Reading a nanobody's interface with a CRISPR-associated protein

The surface this nanobody covers is made of strands near the target's N-terminus, the loops beside them and parts of nearby helices. The target is a CRISPR-associated protein from Campylobacterales, possibly just one domain of it.

Target sequence: MPKTLFILLNHALTDAQKSEAKKRFGIENFVNITNEKWSNIPPELENISEFLSEFALSLKSNAKKGDYLLIQGDFGATYALVRFALNLGITPIYATTKRISLEAIENGIKVIKKSFIHERFREFREFD

Starting nanobody: EVQLVESGGGLVQAGGSLRLSCVASGIDISIYLLAWYRQPPGNERDWVATILVGNKNYADSVKGRFTVSRDNAKNTLYLQMNSLEPEDTATYYCWDRRDDIWGQGTLVTVSS

Structure prediction before any mutation:
């Protein structure tokens, strides 16, 4: 059975991220389950469980033990779905980045810009 | 029993277009993960595209040229292939993730 990476991100995967997923985890295909709701978790809600239910159902209906979930977003939403993913036997991961300084020319002037590049995936792990 | 039947393959010149179909039975494609894969001659199978509800993902080699879609009323998955290149020559398969069922495949040959 082809191993699948489910994606809940507010941005597209980079080529580096796709390459690492294939090489390290044996990912054969990618499934984005993100939508605009993931980018707009309501800050006024005390409990977001109902708001998140569509993402949880998508994972429950389509993910198999041994699949991966790449998830980054609202801190509380991320934690909730990480716990849900672990209970389904799928592996939740997140990306780390390295901050670098780049030289650029803007309006004929040399400037220094900060940029973030992909470093690696990490699994969400319990502290013990 | 889940069955997937691909059709629409054939011979096409580089730069041309084809539309592949995958008729499904035994599974409601409107809510389950379906994908297209291809196997070039003498090579391992490669992922092409995935559809889950309204979310679509593509391999980098086909992004911008291929479009996956479905017709829920006909329970049919489609792959629209534009700007075809000789490297797109392969047998194309649809895949049902829930049941790990593959179709028989349909051959696409792109001539230069």
């Amino acid at each position: 059975m082809p191993k699948t990476l489910f994606i809940l991100l507010n941005h597209a995967l980079t080529d580096a991220q796709k390459s690492e997923a294939k090489k390290r985890f044996g990912i054969e295909n990618f499934v984005n389950i993100t939508n605009e709701k993931w980018s707009n978790i309501p800050p006024e809600l005390e409990n977001i469980s109902e708001f998140l239910s569509e993402f949880a159902l998508s994972l429950k209906s389509n993910a198999k033990k041994g699949d991966y979930l790449l998830i980054q977003g609202d801190f509380g939403a991320t934690y909730a779905l990480v716990r849900f993913a672990l209970n389904l036997g799928i592996t939740p991961i997140y990306a780390t980045t390295k901050r670098i300084s780049l030289e650029a020319i803007e309006n004929g002037i040399k400037v220094i810009k900060k940029s973030f590049i992909h470093e690696r995936f990490r699994e969400f792990r319990e502290f013990d | 029993e889940v069955q997937l039947v691909e059709s629409g393959g054939g011979l096409v010149q580089a730069g041309g277009s084809l539309r592949l179909s995958c008729v499904a039975s035994g599974i409601d494609i409107s809510i389950y993960l379906l994908a297209w894969y291809r196997q070039p001659p003498g090579n391992e199978r490669d992922w092409v595209a995935t559809i889950l509800v309204g979310n679509k993902n593509y391999a980098d080699s086909v992004k911008g040229r291929f479009t996956v879609s479905r017709d829920n009323a006909k329970n049919t998955l489609y792959l629209q292939m534009n700007s075809l290149e000789p490297e797109d020559t392969a047998t194309y398969y649809c895949w049902d993730r829930r049941d790990d069922i593959w179709g028989q495949g349909t051959l696409v040959t792109v001539s230069s």

Every structure here is a prediction, and every statement about binding is inferred from those predictions rather than measured. Residues are numbered sequentially along each chain, not by an antibody scheme. Edits are always in the nanobody, in its framework or its binding loops, CDR1 to CDR3. Each variant is built on and compared with the template, the best design so far.

Asp100 in CDR3 rests against target Met1. What happens when D100N removes its charge?

Result: The edit is predicted to strengthen binding, and the variant becomes the template. Asn100 keeps the Met1 contact. No new contact explains the gain, though the position evidently needs no negative charge.

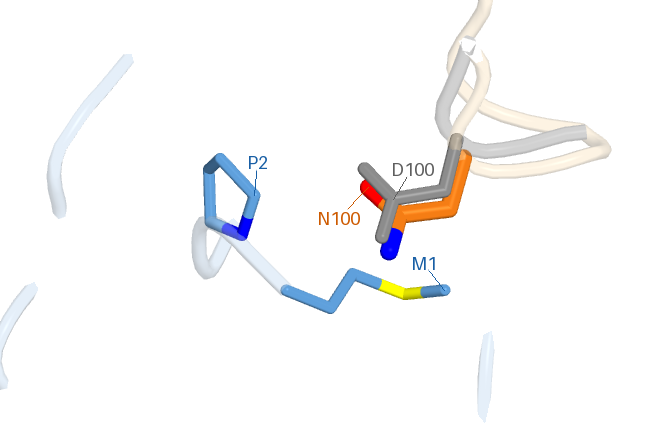
D100N beside target Met1 and Pro2, with the old side chain gray, the new one orange and target residues blue, as in every close-up. Throughout, dashed lines are the polar contacts of just the one model drawn; a bond that most other predictions lack is treated as absent in the text.

Leu33 in CDR1 and Leu52 in CDR2 both lie against target Val31 and Asn62, while Trp95 in CDR3 covers target Pro2. How does L33W/L52K/W95N fare?

Result: The modelled interaction gets much weaker, with no reliable placement of the nanobody. Added bulk, a charge beside valine and a lost aromatic ring are all plausible causes.

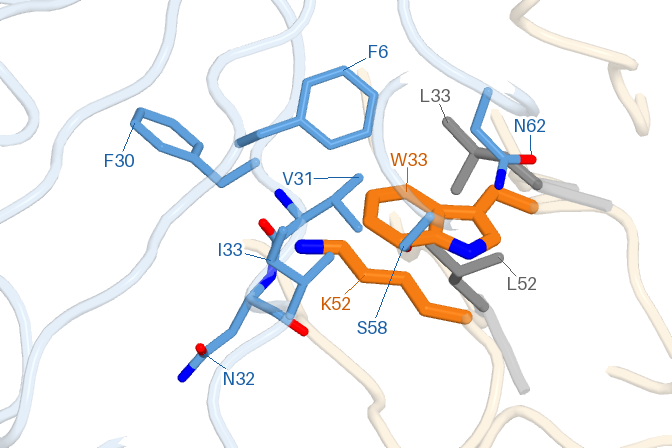
L33W and L52K laid onto the template's pose, near target Phe6, Val31 and Asn62.

What about L52I alone, which swaps the leucine on target Val31 and Asn62 for its isomer?

Result: It underperforms badly in silico and finds no dependable binding position. Isoleucine is just as hydrophobic but branches closer to the backbone, suggesting that shape matters here.

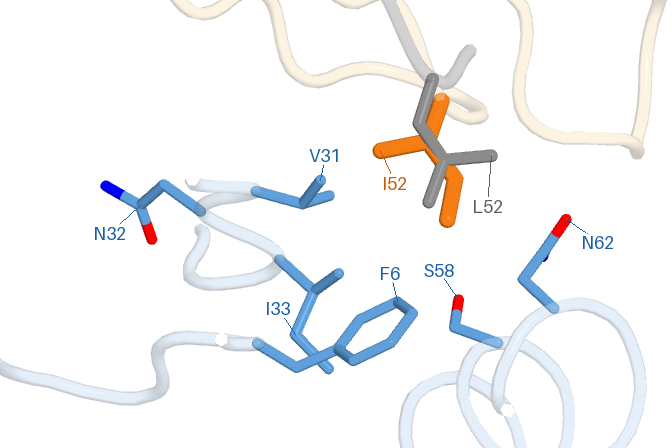
L52I near target Val31, Ile33 and Asn62.

Tyr32 in CDR1 only grazes target Ser61 and Asn62, and Arg98 in CDR3 hydrogen-bonds through its backbone to target Lys64. What does Y32Q/R98Y do?

Result: The pair is predicted to weaken binding sharply, leaving the docking uncertain. The old contacts do not explain this well, although either side chain might support the shape of its loop.

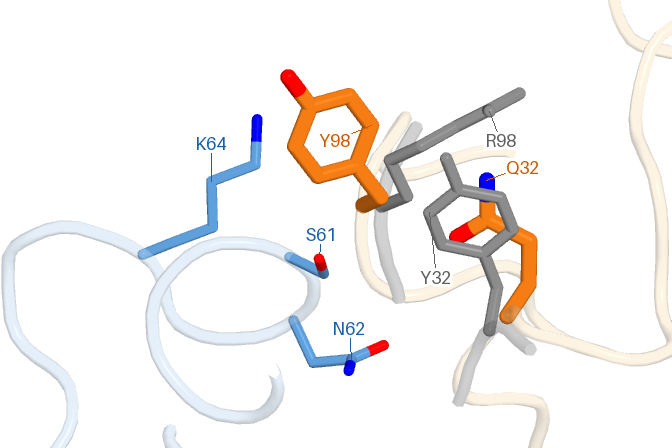
R98Y and Y32Q with target Ser61, Asn62 and Lys64.

Y32F/L33F/L52I takes the hydroxyl from Tyr32, near target Ser61, and replaces both leucines on target Val31 and Asn62. Where does that leave the design?

Result: Far behind the template in silico, without a trustworthy model of the complex. L52I does as much on its own, so the phenylalanines cannot be judged.

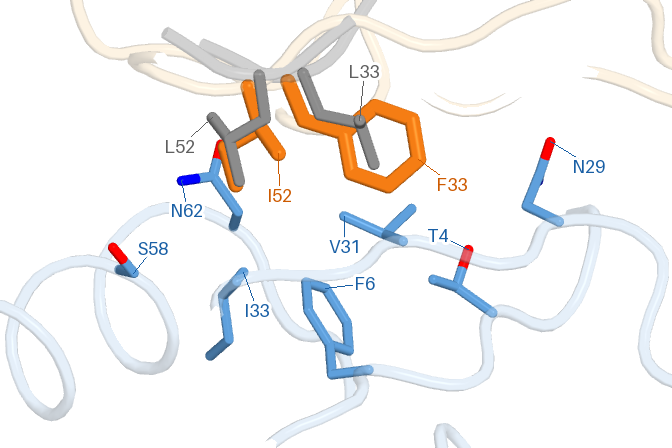
L33F and L52I near target Phe6, Val31 and Asn62.

Trp95 lays its ring against target Pro2. What follows from shrinking it with W95S?

Result: The modelled interaction gets far weaker, and the nanobody has no settled position. Proline stacks well on aromatic rings, and a small polar side chain probably leaves it uncovered.

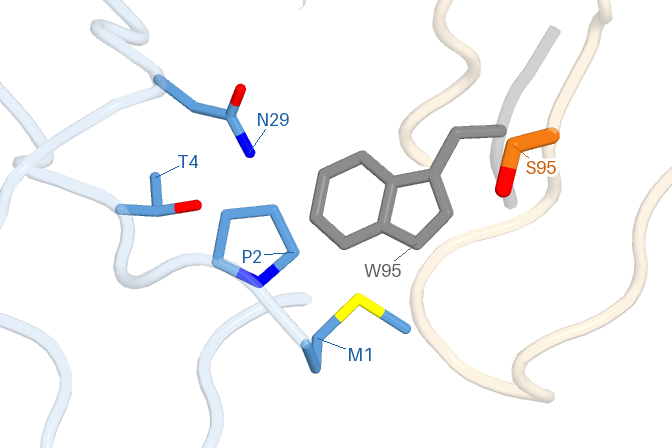
W95S near target Met1, Pro2 and Asn29.

Thr50 in CDR2 touches target Val31. How does the larger, nonpolar side chain of T50I compare?

Result: It is predicted to weaken binding greatly. Ile50 reaches target Asn29 as well as Val31, and nanobody Asn55 and Trp95 gain contacts. However, Arg97 loses touch with target Lys64, and Trp102 with target Pro2. The extra bulk may unseat the nanobody, or the hydroxyl may be missed.

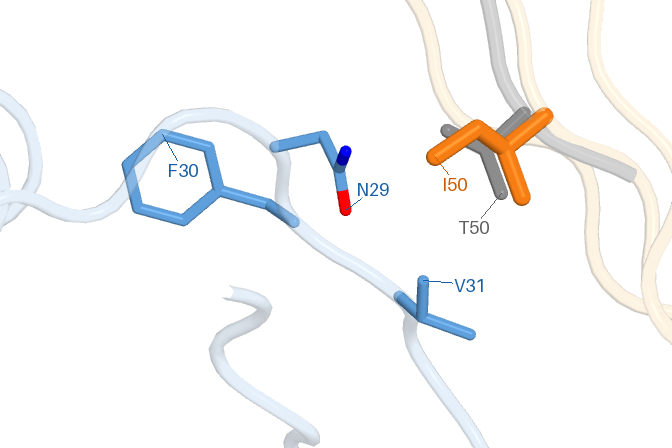
T50I against target Asn29, Phe30 and Val31.

Ile31 in CDR1 brushes target Asn62, Leu52 meets target Val31 and Asn62, and Arg98 bonds to target Lys64. What is the effect of I31L/L52Y/R98E?

Result: The variant underperforms heavily in silico, with no credible docking. A tyrosine too large for the leucine's space is one possibility, but the edits cannot be separated.

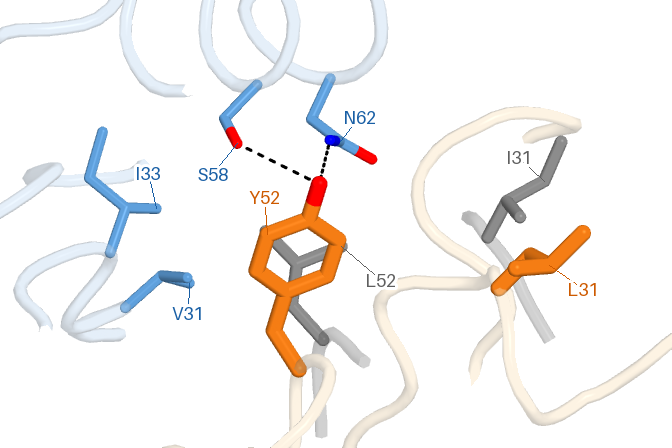
L52Y and I31L near target Val31, Ser58 and Asn62.

Asn57 in CDR2 lies along target Phe30 and Val31 and hydrogen-bonds to the backbone of target Asn32. What if N57K/R98I replaces it together with the arginine at target Lys64?

Result: Predicted binding gets much weaker, and the complex cannot be modelled with confidence. Lysine may suit this uncharged strand poorly, or branched isoleucine may disturb CDR3.

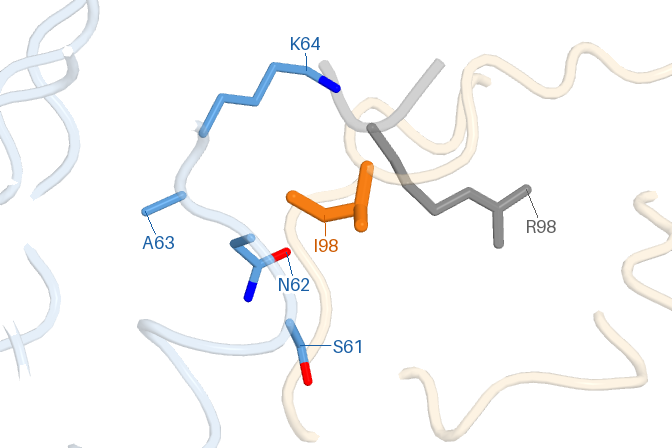
R98I beside target Asn62, Ala63 and Lys64.

Like Asn57, Asn55 in CDR2 hydrogen-bonds to the backbone of target Asn32. How does N55M/N57M do with two flexible, nonpolar side chains?

Result: The modelled interaction weakens greatly. Both methionines touch target Asn32, but the hydrogen bonds to its backbone are gone, and framework bonds around target Asn29 rearrange. Covering a strand's polar edge without bonding to it is probably costly.

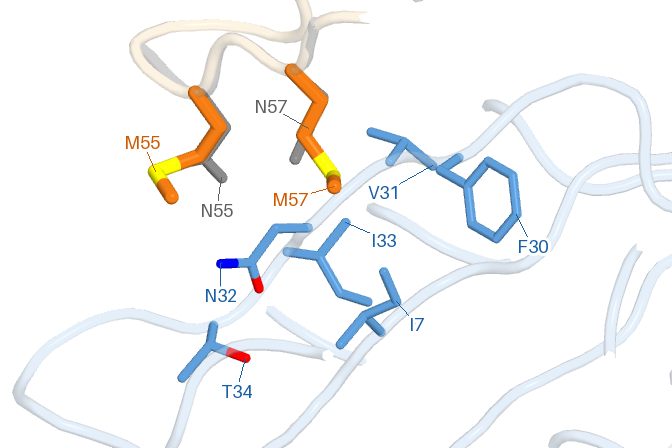
N57M and N55M along target Phe30, Val31, Asn32 and Thr34.

Arg97 in CDR3 forms a salt bridge with target Asp67, hydrogen-bonds to target Thr4 and touches target Met1 and Lys64. What comes of L52F/R97Y, which also replaces the leucine on target Val31?

Result: It falls far short of the template in silico, with no reliable binding arrangement. Tyrosine cannot make the salt bridge, and phenylalanine may crowd the leucine's site.

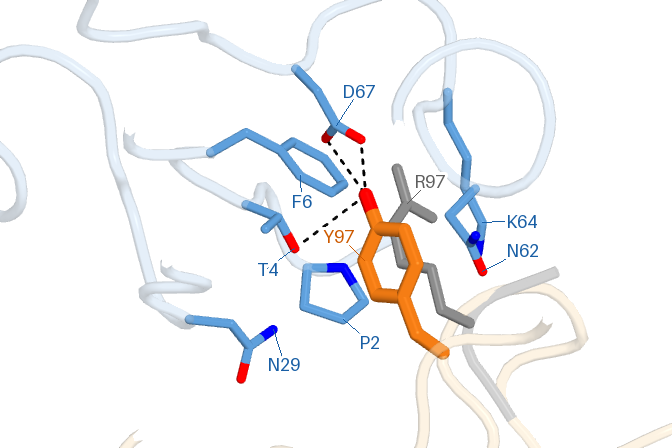
R97Y among target Thr4, Lys64 and Asp67.

L33N/N55V/R97Q changes the leucine on target Val31, the asparagine bonded to target Asn32 and the arginine paired with target Asp67. How does the interface respond?

Result: These edits are predicted to weaken binding severely, and the nanobody shifts. Asn33 bonds to target Asn62 but leaves Val31, Val55 moves to target Asn35, and Gln97 meets target Val31 instead of Asp67. Framework Tyr37 loses target Pro2 and Asn29. The new contacts apparently cannot replace the old anchors.

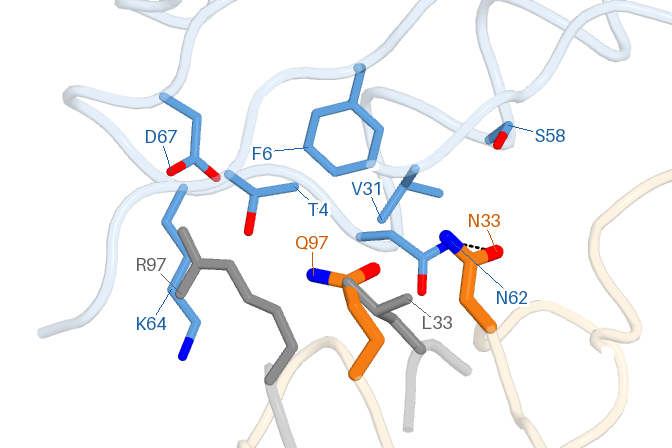
R97Q and L33N near target Val31, Asn62 and Asp67.

I31Q/N57I/R97K alters the isoleucine skimming target Asn62, the asparagine bonded to target Asn32 and the arginine paired with target Asp67. What happens this time?

Result: The modelled interaction gets much stronger, and all three edits enter the template. Lys97 keeps the salt bridge and the bond to target Thr4, and now leans on target Thr4 and Phe6. Gln31 remains peripheral, Ile57 touches only target Phe30, and Asn55 gains a bond to the backbone of target Thr34. The slimmer lysine may fit better, but no variant isolates it.

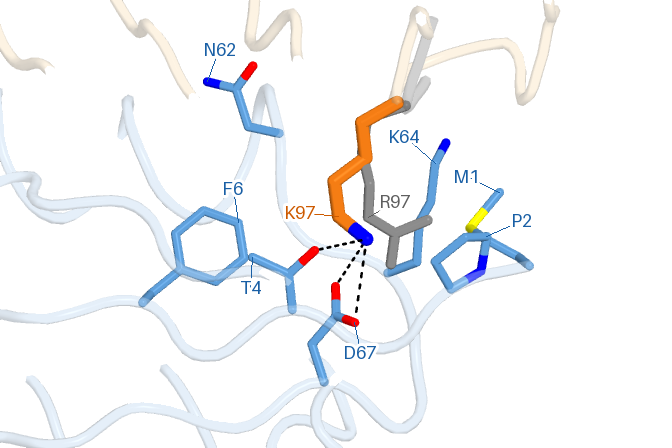
R97K among target Thr4, Phe6 and Asp67.

Asn55 now bonds to the backbone of target Asn32 and Thr34. What does N55D, similar in shape but charged, do?

Result: It underperforms in silico. Asp55 loses these bonds and makes only glancing contact. Aspartate cannot donate a hydrogen bond as an amide does, which probably matters beside backbone carbonyls.

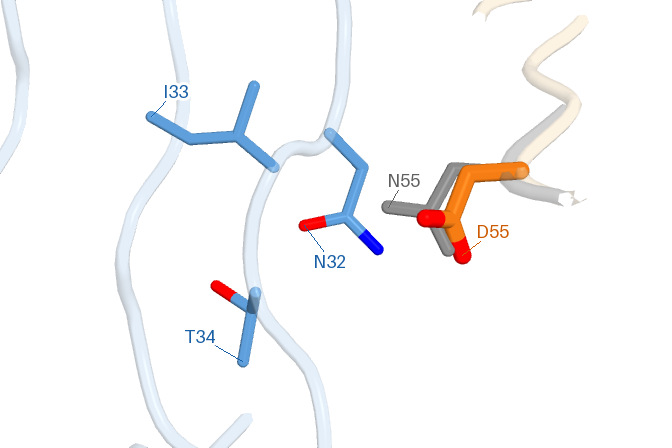
N55D beside target Asn32, Ile33 and Thr34.

Leu33 sits against target Phe6, Val31 and Asn62, and Lys97 pairs with target Asp67. How does L33M/K97L compare?

Result: Predicted binding weakens drastically, and the nanobody's placement becomes uncertain. Leucine offers target Asp67 no charge partner, a likely cause, though methionine may contribute.

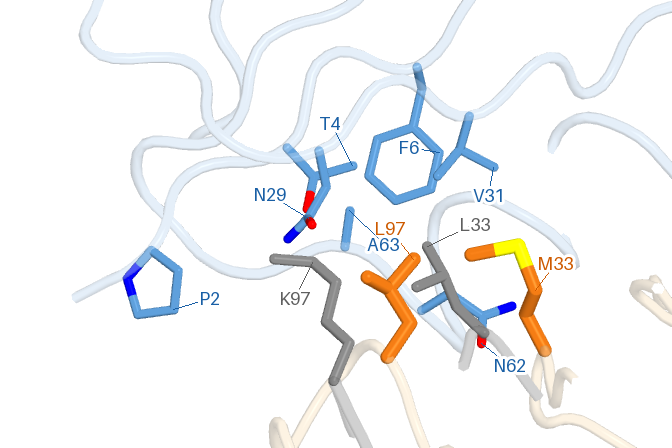
K97L and L33M near target Thr4, Phe6 and Val31.

What about K97A/R98N, which shortens both the lysine reaching target Asp67 and the arginine whose backbone bonds to target Lys64?

Result: The variant underperforms by a wide margin in silico and yields no dependable complex. Alanine can reach neither target Asp67 nor Thr4, again pointing to position 97 without clearing the edit at 98.

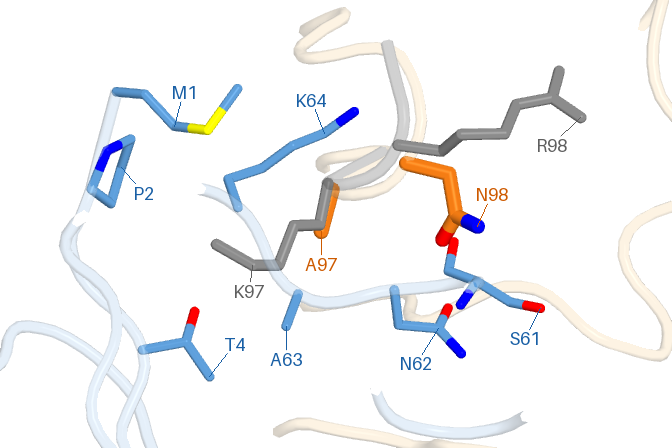
K97A and R98N laid onto the template's pose, near target Pro2, Thr4 and Lys64.

Y32H/L33T/L52V replaces the tyrosine near target Ser61 and shrinks both leucines on target Val31. What is the outcome?

Result: The modelled interaction gets far weaker, with no convincing docking. Short, branched side chains may leave the hydrophobic patch unfilled, while the histidine's role is unknown.

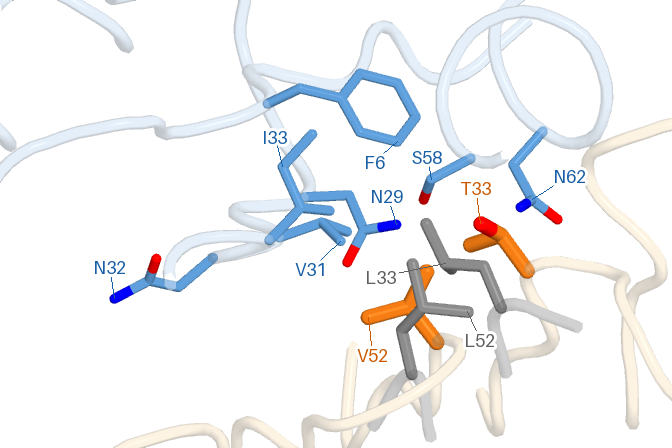
L33T and L52V near target Phe6, Val31 and Asn62.

Val53 in CDR2 has no steady contact with the target, and Ile57 touches target Phe30. What does V53H/I57N do, with asparagine back at 57?

Result: It outperforms the template in silico and takes its place. Asn57 regains target Val31 and the bond to the backbone of target Asn32, His53 just reaches target Ser58, and Lys97 adds a bond to the backbone of target Pro2. The restored asparagine is a plausible reason, although the edits are not separated.

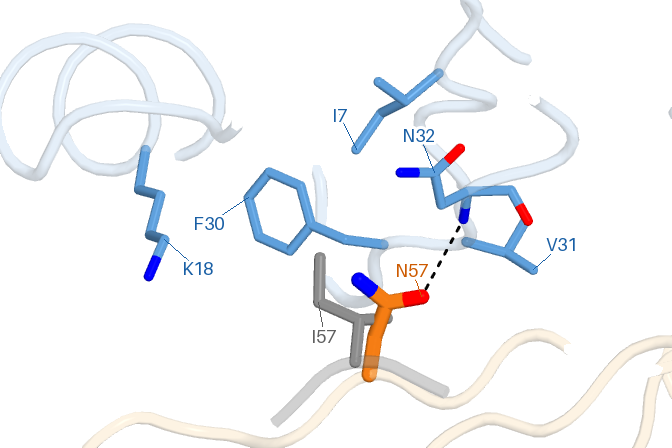
I57N beside target Phe30, Val31 and Asn32.

This variant is the best overall. It carries I31Q/V53H/R97K/D100N, has a confidently modelled interface and is predicted to bind much more strongly than the starting nanobody.

Final sequence: EVQLVESGGGLVQAGGSLRLSCVASGIDISQYLLAWYRQPPGNERDWVATILHGNKNYADSVKGRFTVSRDNAKNTLYLQMNSLEPEDTATYYCWDKRDNIWGQGTLVTVSS

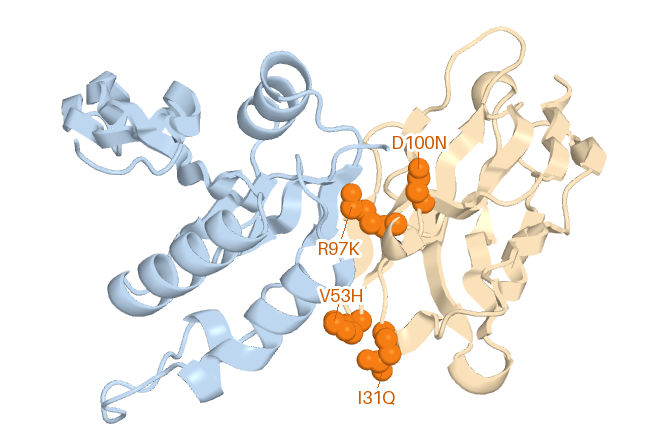
The final complex, with the target pale blue, the nanobody pale orange and side chains that differ from the start as orange spheres.

For this target, the predictions favor a close hydrophobic fit bordered by specific polar bonds. Nanobody Leu33 and Leu52 cover target Val31 and Asn62, and Trp95 covers target Pro2. Leu52 and Trp95 are supported by single edits, whereas Leu33 changes only in combinations. Framework Tyr37, Trp47 and Trp102 also contact the target, and Asp60 pairs with target Lys18, but none of these is tested.

At nanobody position 97, the predictions favor a positive charge reaching target Asp67, with lysine in the best designs. Along the target's strand edge they favor small hydrogen-bonding side chains: Thr50, Asn55 and probably Asn57, although isoleucine at 57 is tolerated. Neutral asparagine is preferred to aspartate at 100, and the peripheral positions 31 and 53 accept polar residues.

The models argue against reshaping the leucines, shrinking Trp95, putting isoleucine at 50 or aspartate at 55, and removing the charge at 97. Tyr32 and Arg98 are also safest kept, since every variant changing them does poorly in silico, though always alongside other edits.